# Side-chain changes in a minibinder for an archaeal AbiEii/AbiGii protein

The target is an archaeal protein of the nucleotidyl transferase AbiEii/AbiGii toxin family.

Target sequence: MTATVSHTGYLTARETEIIRILRVLSEATDGFVVIGGYAVNAHGQHRFSIDCDLATISNNIPVIDATVLGEGYALWKGRFRPPIGVTMREYRKSVAGLPVSVELFVNTVASRQTSGTWTYRFIRENSVEAIVVGATDSTPSRVAQRNLLVAMKLHSGRTQDIADSVILSERVDWKEVARCAACGSKEKLMEQVDSAIGEISSSKFVSNMKSLFAMRSDPTLLIKEAILGLESLRAHISEQKFRDSL

Starting binder sequence: MPLSAAEIARLKRLQDLQVEISLLKIQMNYLIEDAEKFPEFAEKIYAETQVELEETQREYARVAAQQ

Structure prediction before any mutation:
């Protein structure tokens, strides 16, 4: 059958299953929101993600379980290390020997880096219907809107999150990003924003963007605009009243 | 002086090998992310990918040296 596997083909195979399960879930319930990397694919240029992140409320667990388990997933029973107060469920499946993961955040999503916390109600209120685009397939789904995604990713601050924030930044409203980010520690969030500016200003960042998003166009102007946007975000954050949770 | 058919074939082979090397490097980057969640899967596939990368790089060097 397959003596060799295409090098990006197995990222595509895992993604195709994620797109399929999102379609099945969306047909079964409207009680979840796509966040993380698959939500980025609904708003910007495509890149692969190794798992799919969903937010929901505990009342929707029975229908989500029935749907996902009915499609051959198993509930992962291993150790979780979620932020304090976050309940996670993880579903795993093997597709032709390739692992596939769906992560479900129940009631809240949080950042360890900043203690930023978002309720499902807030996430739902800041979500839109969009097309989640994969390399070879797509599905309509409800996803976190662009401004909320950037807010969450700046709180998280991993290299991939910073790259996602730059891709999303072309059409963000930085005042709305600040509103969506006004949770947890203001001081730690400012540190994350400054770190992001430093990272995207580095000489290596252009090549990182090109390898992650398979970009054909030069991202230099996008990066310059993102830096200006992030600098203005600091002022907007300073004006916000922070909550423990949004 | 026009390139011979053999020289054109050699240059095309080098291009194909370079594309393959680039794809293997991309795969290794994603396997680093996989290692957090799927460490046994990632370790096995990374080792296999690394062997394939080394073999492909050696083939590139061999073909390049033919002139």
């Amino acid at each position: 059958m397959t003596a060799t596997v295409s090098h990006t083909g197995y990222l595509t195979a895992r993604e195709t299953e994620i797109i399929r399960i999102l379609r099945v879930l969306s047909e079964a319930t409207d009680g979840f929101v796509v966040i993380g990397g698959y939500a980025v694919n609904a708003h910007g240029q495509h890149r692969f993600s190794i798992d799919c992140d969903l937010a929901t409320i505990s009342n929707n667990i029975p229908v989500i379980d029935a749907t996902v388990l009915g499609e051959g997933y198993a509930l992962w029973k291993g150790r979780f290390r979620p932020p304090i107060g976050v309940t996670m469920r993880e579903y795993r499946k093997s597709v032709a020997g390739l692992p596939v993961s769906v992560e479900l955040f129940v009631n809240t999503v949080a950042s360890r880096q900043t203690s930023g916390t978002w309720t499902y109600r807030f996430i739902r209120e800041n979500s839109v219907e969009a097309i989640v685009v994969g390399a070879t397939d797509s599905t309509p789904s409800r996803v976190a809107q662009r401004n909320l995604l950037v807010a969450m990713k700046l709180h998280s601050g991993r290299t991939q999150d910073i790259a996602d924030s730059v891709i999303l930044s072309e059409r963000v409203d930085w005042k709305e990003v600040a509103r969506c980010a006004a949770c947890g520690s203001k001081e730690k969030l400012m540190e994350q924003v400054d770190s992001a500016i430093g990272e995207i200003s580095s000489s290596k960042f252009v090549s990182n963007m090109k390898s992650l998003f398979a970009m054909r166009s030069d991202p230099t102007l996008l990066i310059k605009e993102a830096i200006l946007g992030l600098e203005s975000l600091r002022a907007h954050i300073s004006e916000q009243k922070f909550r423990d949770s949004l | 002086m026009p390139l011979s058919a053999a020289e054109i074939a050699r240059l095309k082979r080098l291009q194909d090998l370079q594309v393959e090397i680039s794809l293997l490097k991309i795969q290794m980057n994603y396997l680093i992310e996989d290692a957090e969640k799927f460490p046994e899967f990632a370790e096995k596939i990374y080792a296999e990918t690394q062997v394939e990368l080394e073999e492909t790089q050696r083939e590139y060097a061999r073909v390049a040296a033919q002139q």

All structures and binding effects described here are computed predictions, not measurements.

## The binder's two helices

What does I45Y, an aromatic ring in place of isoleucine, do in the binder's second helix?

Prediction: The change is predicted to be neutral, and the starting design remains the current lead. The model cannot place the binder reliably on the target with either residue, so there are no contacts to compare.

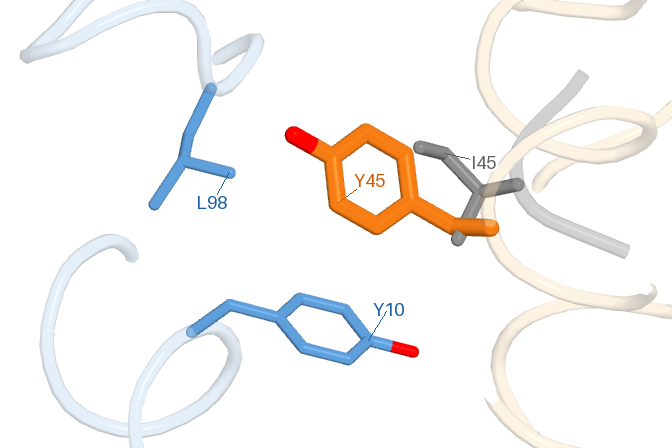
I45Y near target Y10 and L98, with the old side chain in gray, the new one in orange and target residues in blue. Here and below, any dashes link polar atoms that lie close in one sampled model; some don't hold up in repeat predictions, and the text doesn't count them.

What if Y30Q trades a ring in helix 1 for a flexible amide?

Prediction: This variant is more likely to bind, by the model, and becomes the current lead. The binder now takes a defined position, with its Q30 lying against target L11 and I50 and hydrogen bonding to target R14. A slim side chain with a polar tip probably fits this partly nonpolar, partly charged spot better than tyrosine.

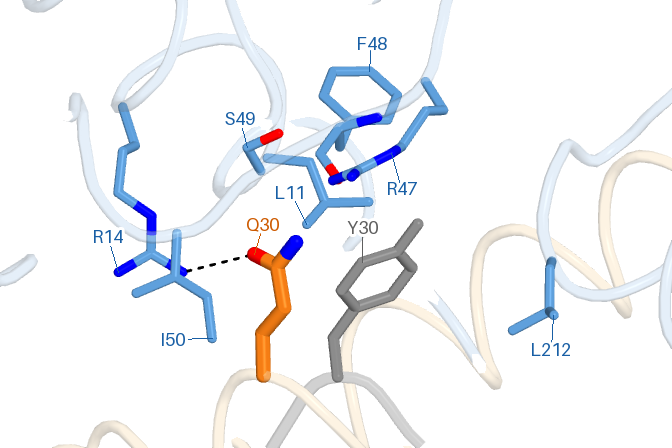
Y30Q beside target L11, R14 and I50.

With Q30 in place, how does I45L in helix 2 fare?

Prediction: Binding is predicted to stay about the same, so I45 is retained. Leucine rests against target Y10, which isoleucine only grazes. Elsewhere, gains such as a salt bridge from binder K37 to target E103 may be offset by losses such as the contact of binder L23 with target T8.

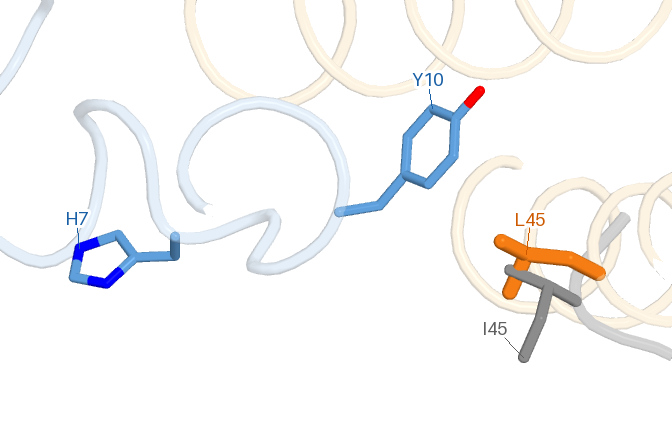
I45L next to target H7 and Y10.

What happens when I26S puts a small polar residue in helix 1?

Prediction: The change is predicted to destabilize the complex severely. In the current lead, I26 leans on target L11; with serine, the binder has no dependable placement. Serine probably offers too little nonpolar surface to cover that leucine.

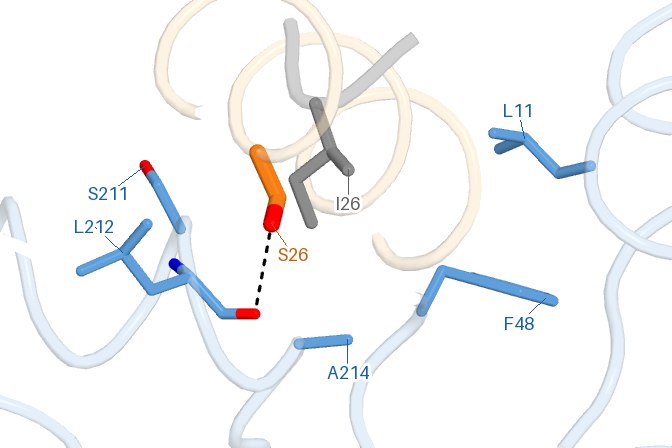
I26S among target L11, F48 and L212.

How does removing a charge from helix 2 with E52L affect the design?

Prediction: The model finds it about equally likely to bind, and E52 stays. Both side chains touch target H7. Binder L23 and L31 gain contacts with target L11 and L98, respectively, but the losses include the hydrogen bond from binder Q30 to target R14, perhaps evening things out.

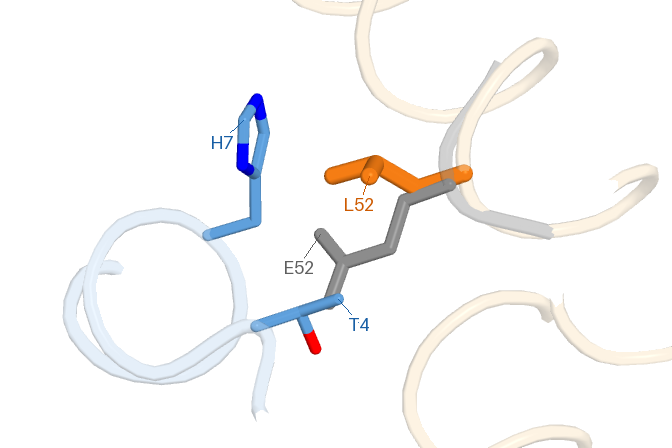
E52L near target T4 and H7.

## Helix 1 along target L11 and A214

What does Q27E, which turns an amide in helix 1 into an acid, do?

Prediction: The variant is predicted to bind worse. Binder Q27 sits against target Y10 and L11, whereas the glutamate version has no clear binding arrangement. The two residues are nearly the same shape, which points to the cost of burying a charge on a largely nonpolar surface.

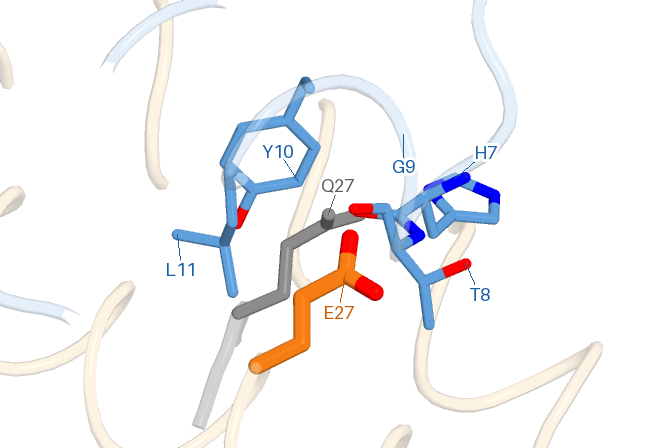
Q27E beside target H7, Y10 and L11.

One residue earlier in the helix, what is the effect of I26E?

Prediction: It is predicted to be deleterious. Without binder I26 against target L11, the model is again unsure where the binder sits. Both a short polar residue and a longer charged one fall short here, suggesting that the position needs hydrophobic character.

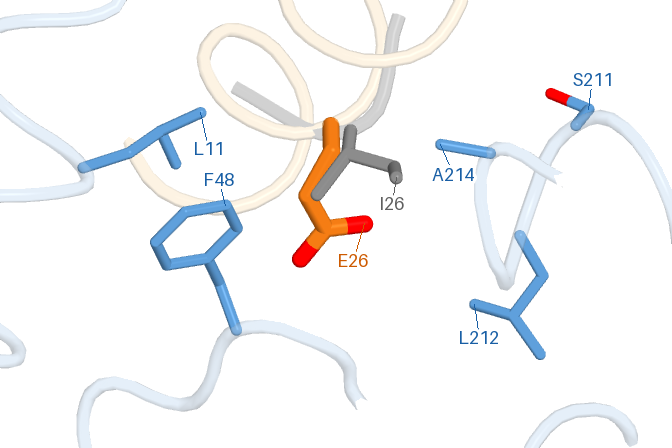
I26E with target L11, F48 and L212.

What if L23F swaps one hydrophobic residue in helix 1 for a larger one?

Prediction: This change is predicted to diminish binding. Binder L23 nestles among target T8, F48 and A214, and no trustworthy arrangement emerges with phenylalanine. The rigid ring may be too large or too flat for that space.

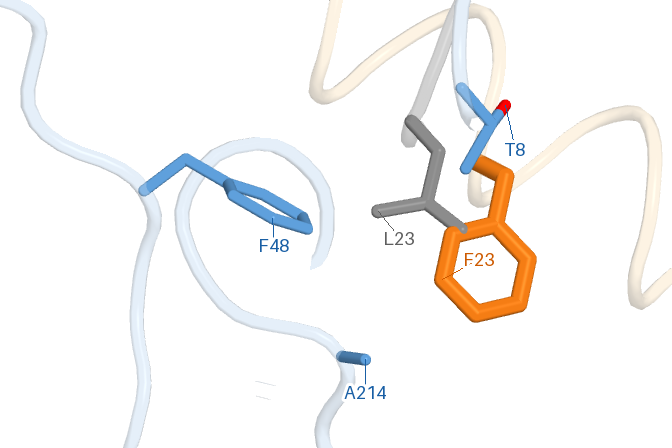
L23F among target T8, F48 and A214.

One helical turn earlier, how does V19W fare?

Prediction: By the model, this variant is less likely to bind. Compact V19 meets A214 and R216 in a target loop, while tryptophan leaves the binder's position uncertain. Its bulky indole plausibly crowds the loop.

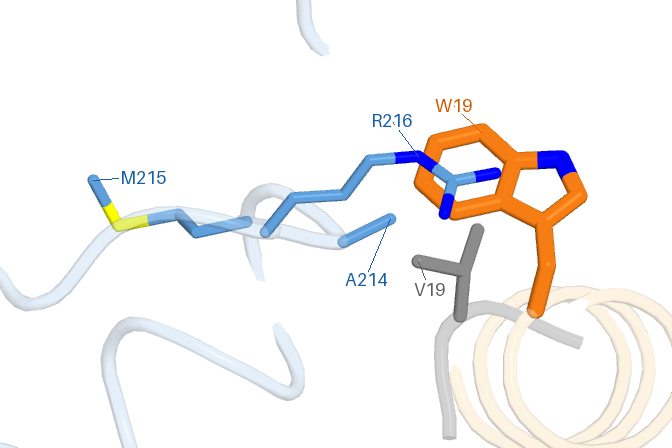
V19W next to target A214, M215 and R216.

## The end of helix 1, near target R14

What does tryptophan do near the end of helix 1, in D34W?

Prediction: The predicted effect is neutral, and D34 is kept. The aspartate forms a salt bridge with target R14 and touches target P99. Tryptophan gives up the bridge but lies against both I50 and P99 of the target, which may compensate. Binder F41 also loses contact with target Y10.

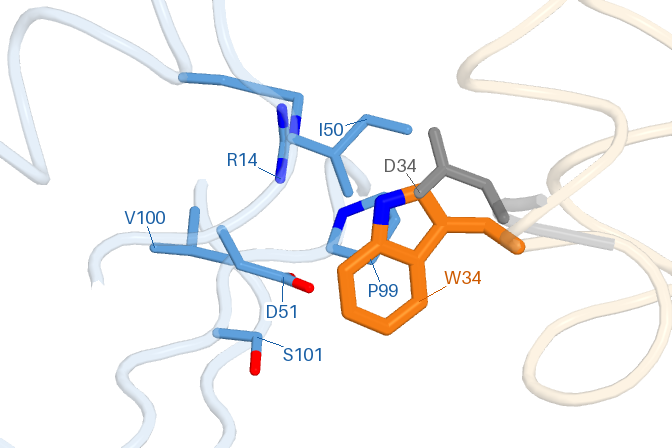
D34W near target R14, I50 and P99.

And what about a different aromatic residue there, D34Y?

Prediction: Tyrosine is predicted to destabilize the complex. It cannot form the salt bridge to target R14 either, and the binder no longer settles into a reliable position. Perhaps the smaller ring cannot make up the loss as tryptophan does, but there are no contacts to confirm this.

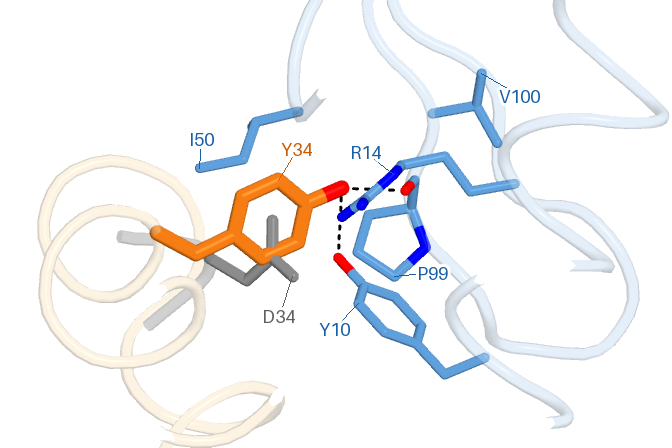
D34Y near target Y10, R14, I50 and P99.

## The target helix from H7 to L11

What happens when Q27L replaces an amide in binder helix 1 with a hydrocarbon?

Prediction: The change is predicted to boost binding greatly, and Y30Q+Q27L becomes the current lead. Leucine keeps glutamine's contacts with target Y10 and L11 and also reaches target H7. Together with Q27E, this suggests that the patch prefers a nonpolar partner.

The surrounding contacts shift too. Binder L23 takes over from I26 and Q30 at target L11, binder L31 meets target L98, and binder E48 hydrogen bonds to target H7, while binder E33 leaves target I50.

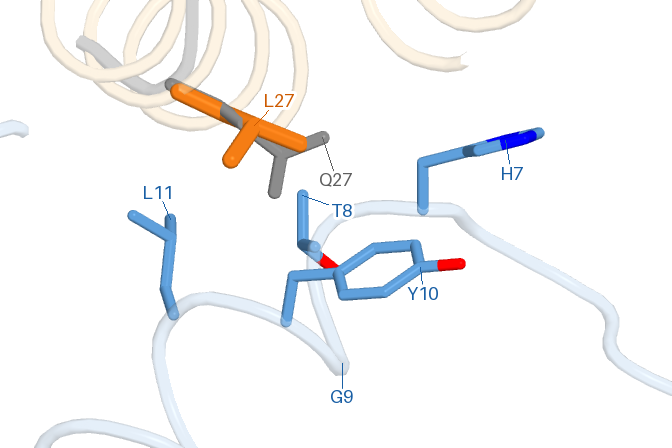
Q27L beside target H7, Y10 and L11.

With L27 in place, what does L23T do one turn away?

Prediction: The design is predicted to bind worse. Binder L23 spans target T8, L11, F48 and A214, but threonine reaches only T8. Binder I26 returns to target L11, while binder S22 parts from target S211. Since the larger phenylalanine also fares poorly in the earlier lead, leucine seems well matched in size and shape.

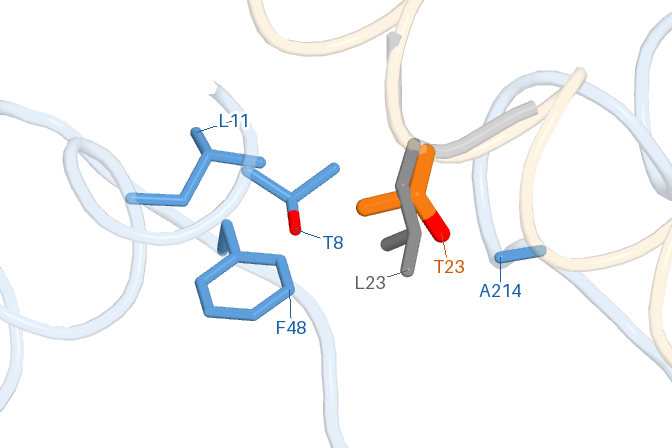
L23T among target T8, L11, F48 and A214.

How does E52L in helix 2 fare when added to Y30Q+Q27L?

Prediction: This time it is predicted to be strongly deleterious. In the current lead, E52 hydrogen bonds to target S6 and to both the side chain and backbone of target H7. Leucine touches target A3 and H7 but cannot make these bonds, and binder E48 loses its hold on H7 as well. Before Q27L, E52 simply rests against H7, which probably explains why the same change is neutral there.

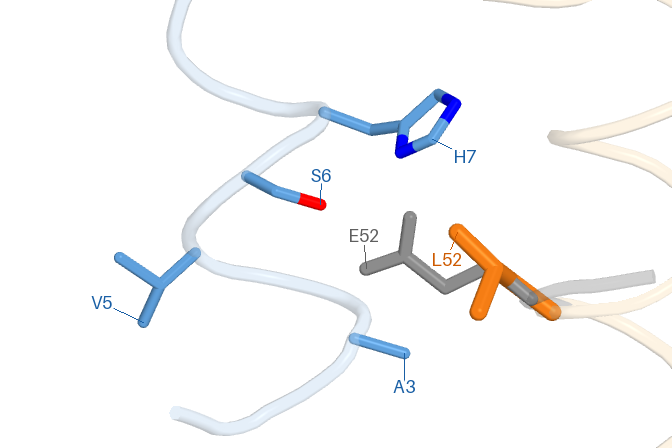
E52L near target A3, S6 and H7.

## The target loops around R216 and G97

What does V19I, one extra carbon in binder helix 1, do?

Prediction: The variant is predicted to bind about as well, so V19 stays. Valine now touches only target R216, and isoleucine adds target A214 and M215. The position appears to tolerate a small increase in size, though not tryptophan, and the added contacts bring no evident benefit.

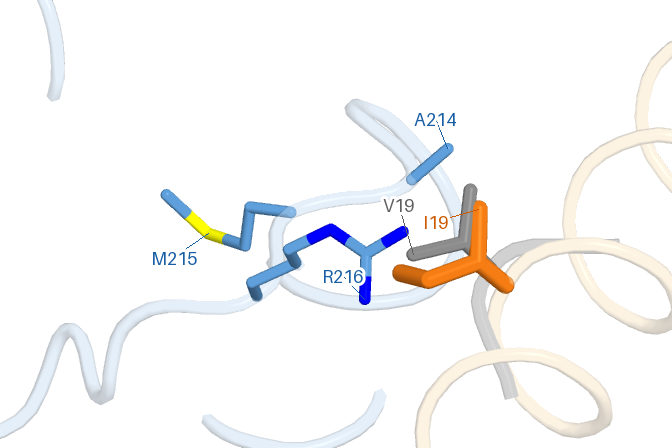
V19I next to target A214, M215 and R216.

What if F41S exchanges a ring at the start of helix 2 for a hydroxyl?

Prediction: The change is predicted to be beneficial and joins the current lead. Phenylalanine lies against target G97 and L98, whereas serine hydrogen bonds to the backbone of G97. Binder K37 gains contact with target P99 and a hydrogen bond to target S101, and binder F38 reaches target S94, although binder S22 leaves target S211. The smaller residue may let this end of the binder settle closer to the target loop.

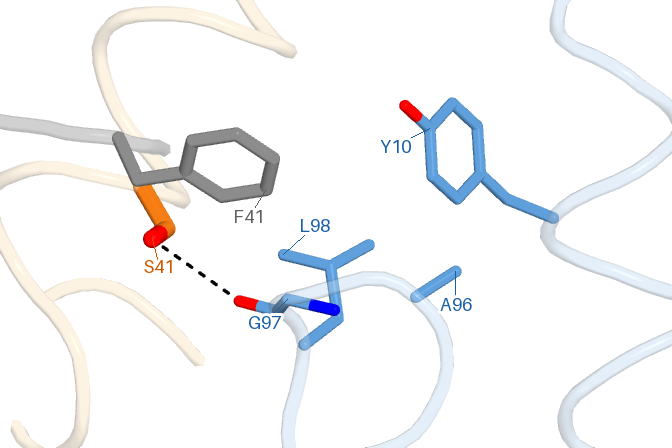
F41S beside target A96, G97 and L98.

## What this target wants from a binder

The best design overall is Y30Q+Q27L+F41S, which is predicted to bind far better than the start and has a confidently modelled interface.

Its sequence: MPLSAAEIARLKRLQDLQVEISLLKILMNQLIEDAEKFPESAEKIYAETQVELEETQREYARVAAQQ

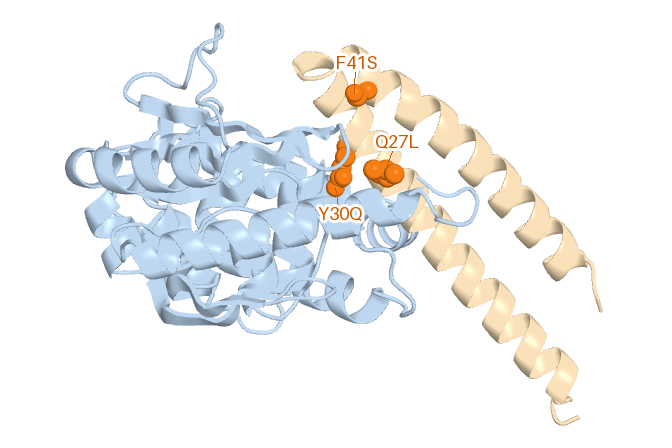
The whole complex, with the target in pale blue, the binder in pale orange and the side chains changed by Y30Q+Q27L+F41S as orange spheres.

The predictions favor an aliphatic center on binder helix 1. L27 covers target H7, Y10 and L11, and L23 fits among target T8, L11, F48 and A214. Binder I26 is also worth keeping, although its replacements are tested only before Q27L, when it still touches target L11.

Around this center, the model favors polar side chains with specific partners. Binder Q30 and D34 engage target R14, binder E48 and E52 hydrogen bond to target H7, and the small binder S41 reaches the backbone of target G97. At the other end, binder Q15 and D16, neither of them varied, pair with target R216, beside a valine or isoleucine at binder position 19.

The predictions argue against serine or glutamate at binder position 26, glutamate at 27, phenylalanine or threonine at 23, tryptophan at 19, and tyrosine at 30 or 34. They also favor keeping E52 once L27 is present, a reminder that a change predicted to be harmless in one design can be costly in the next.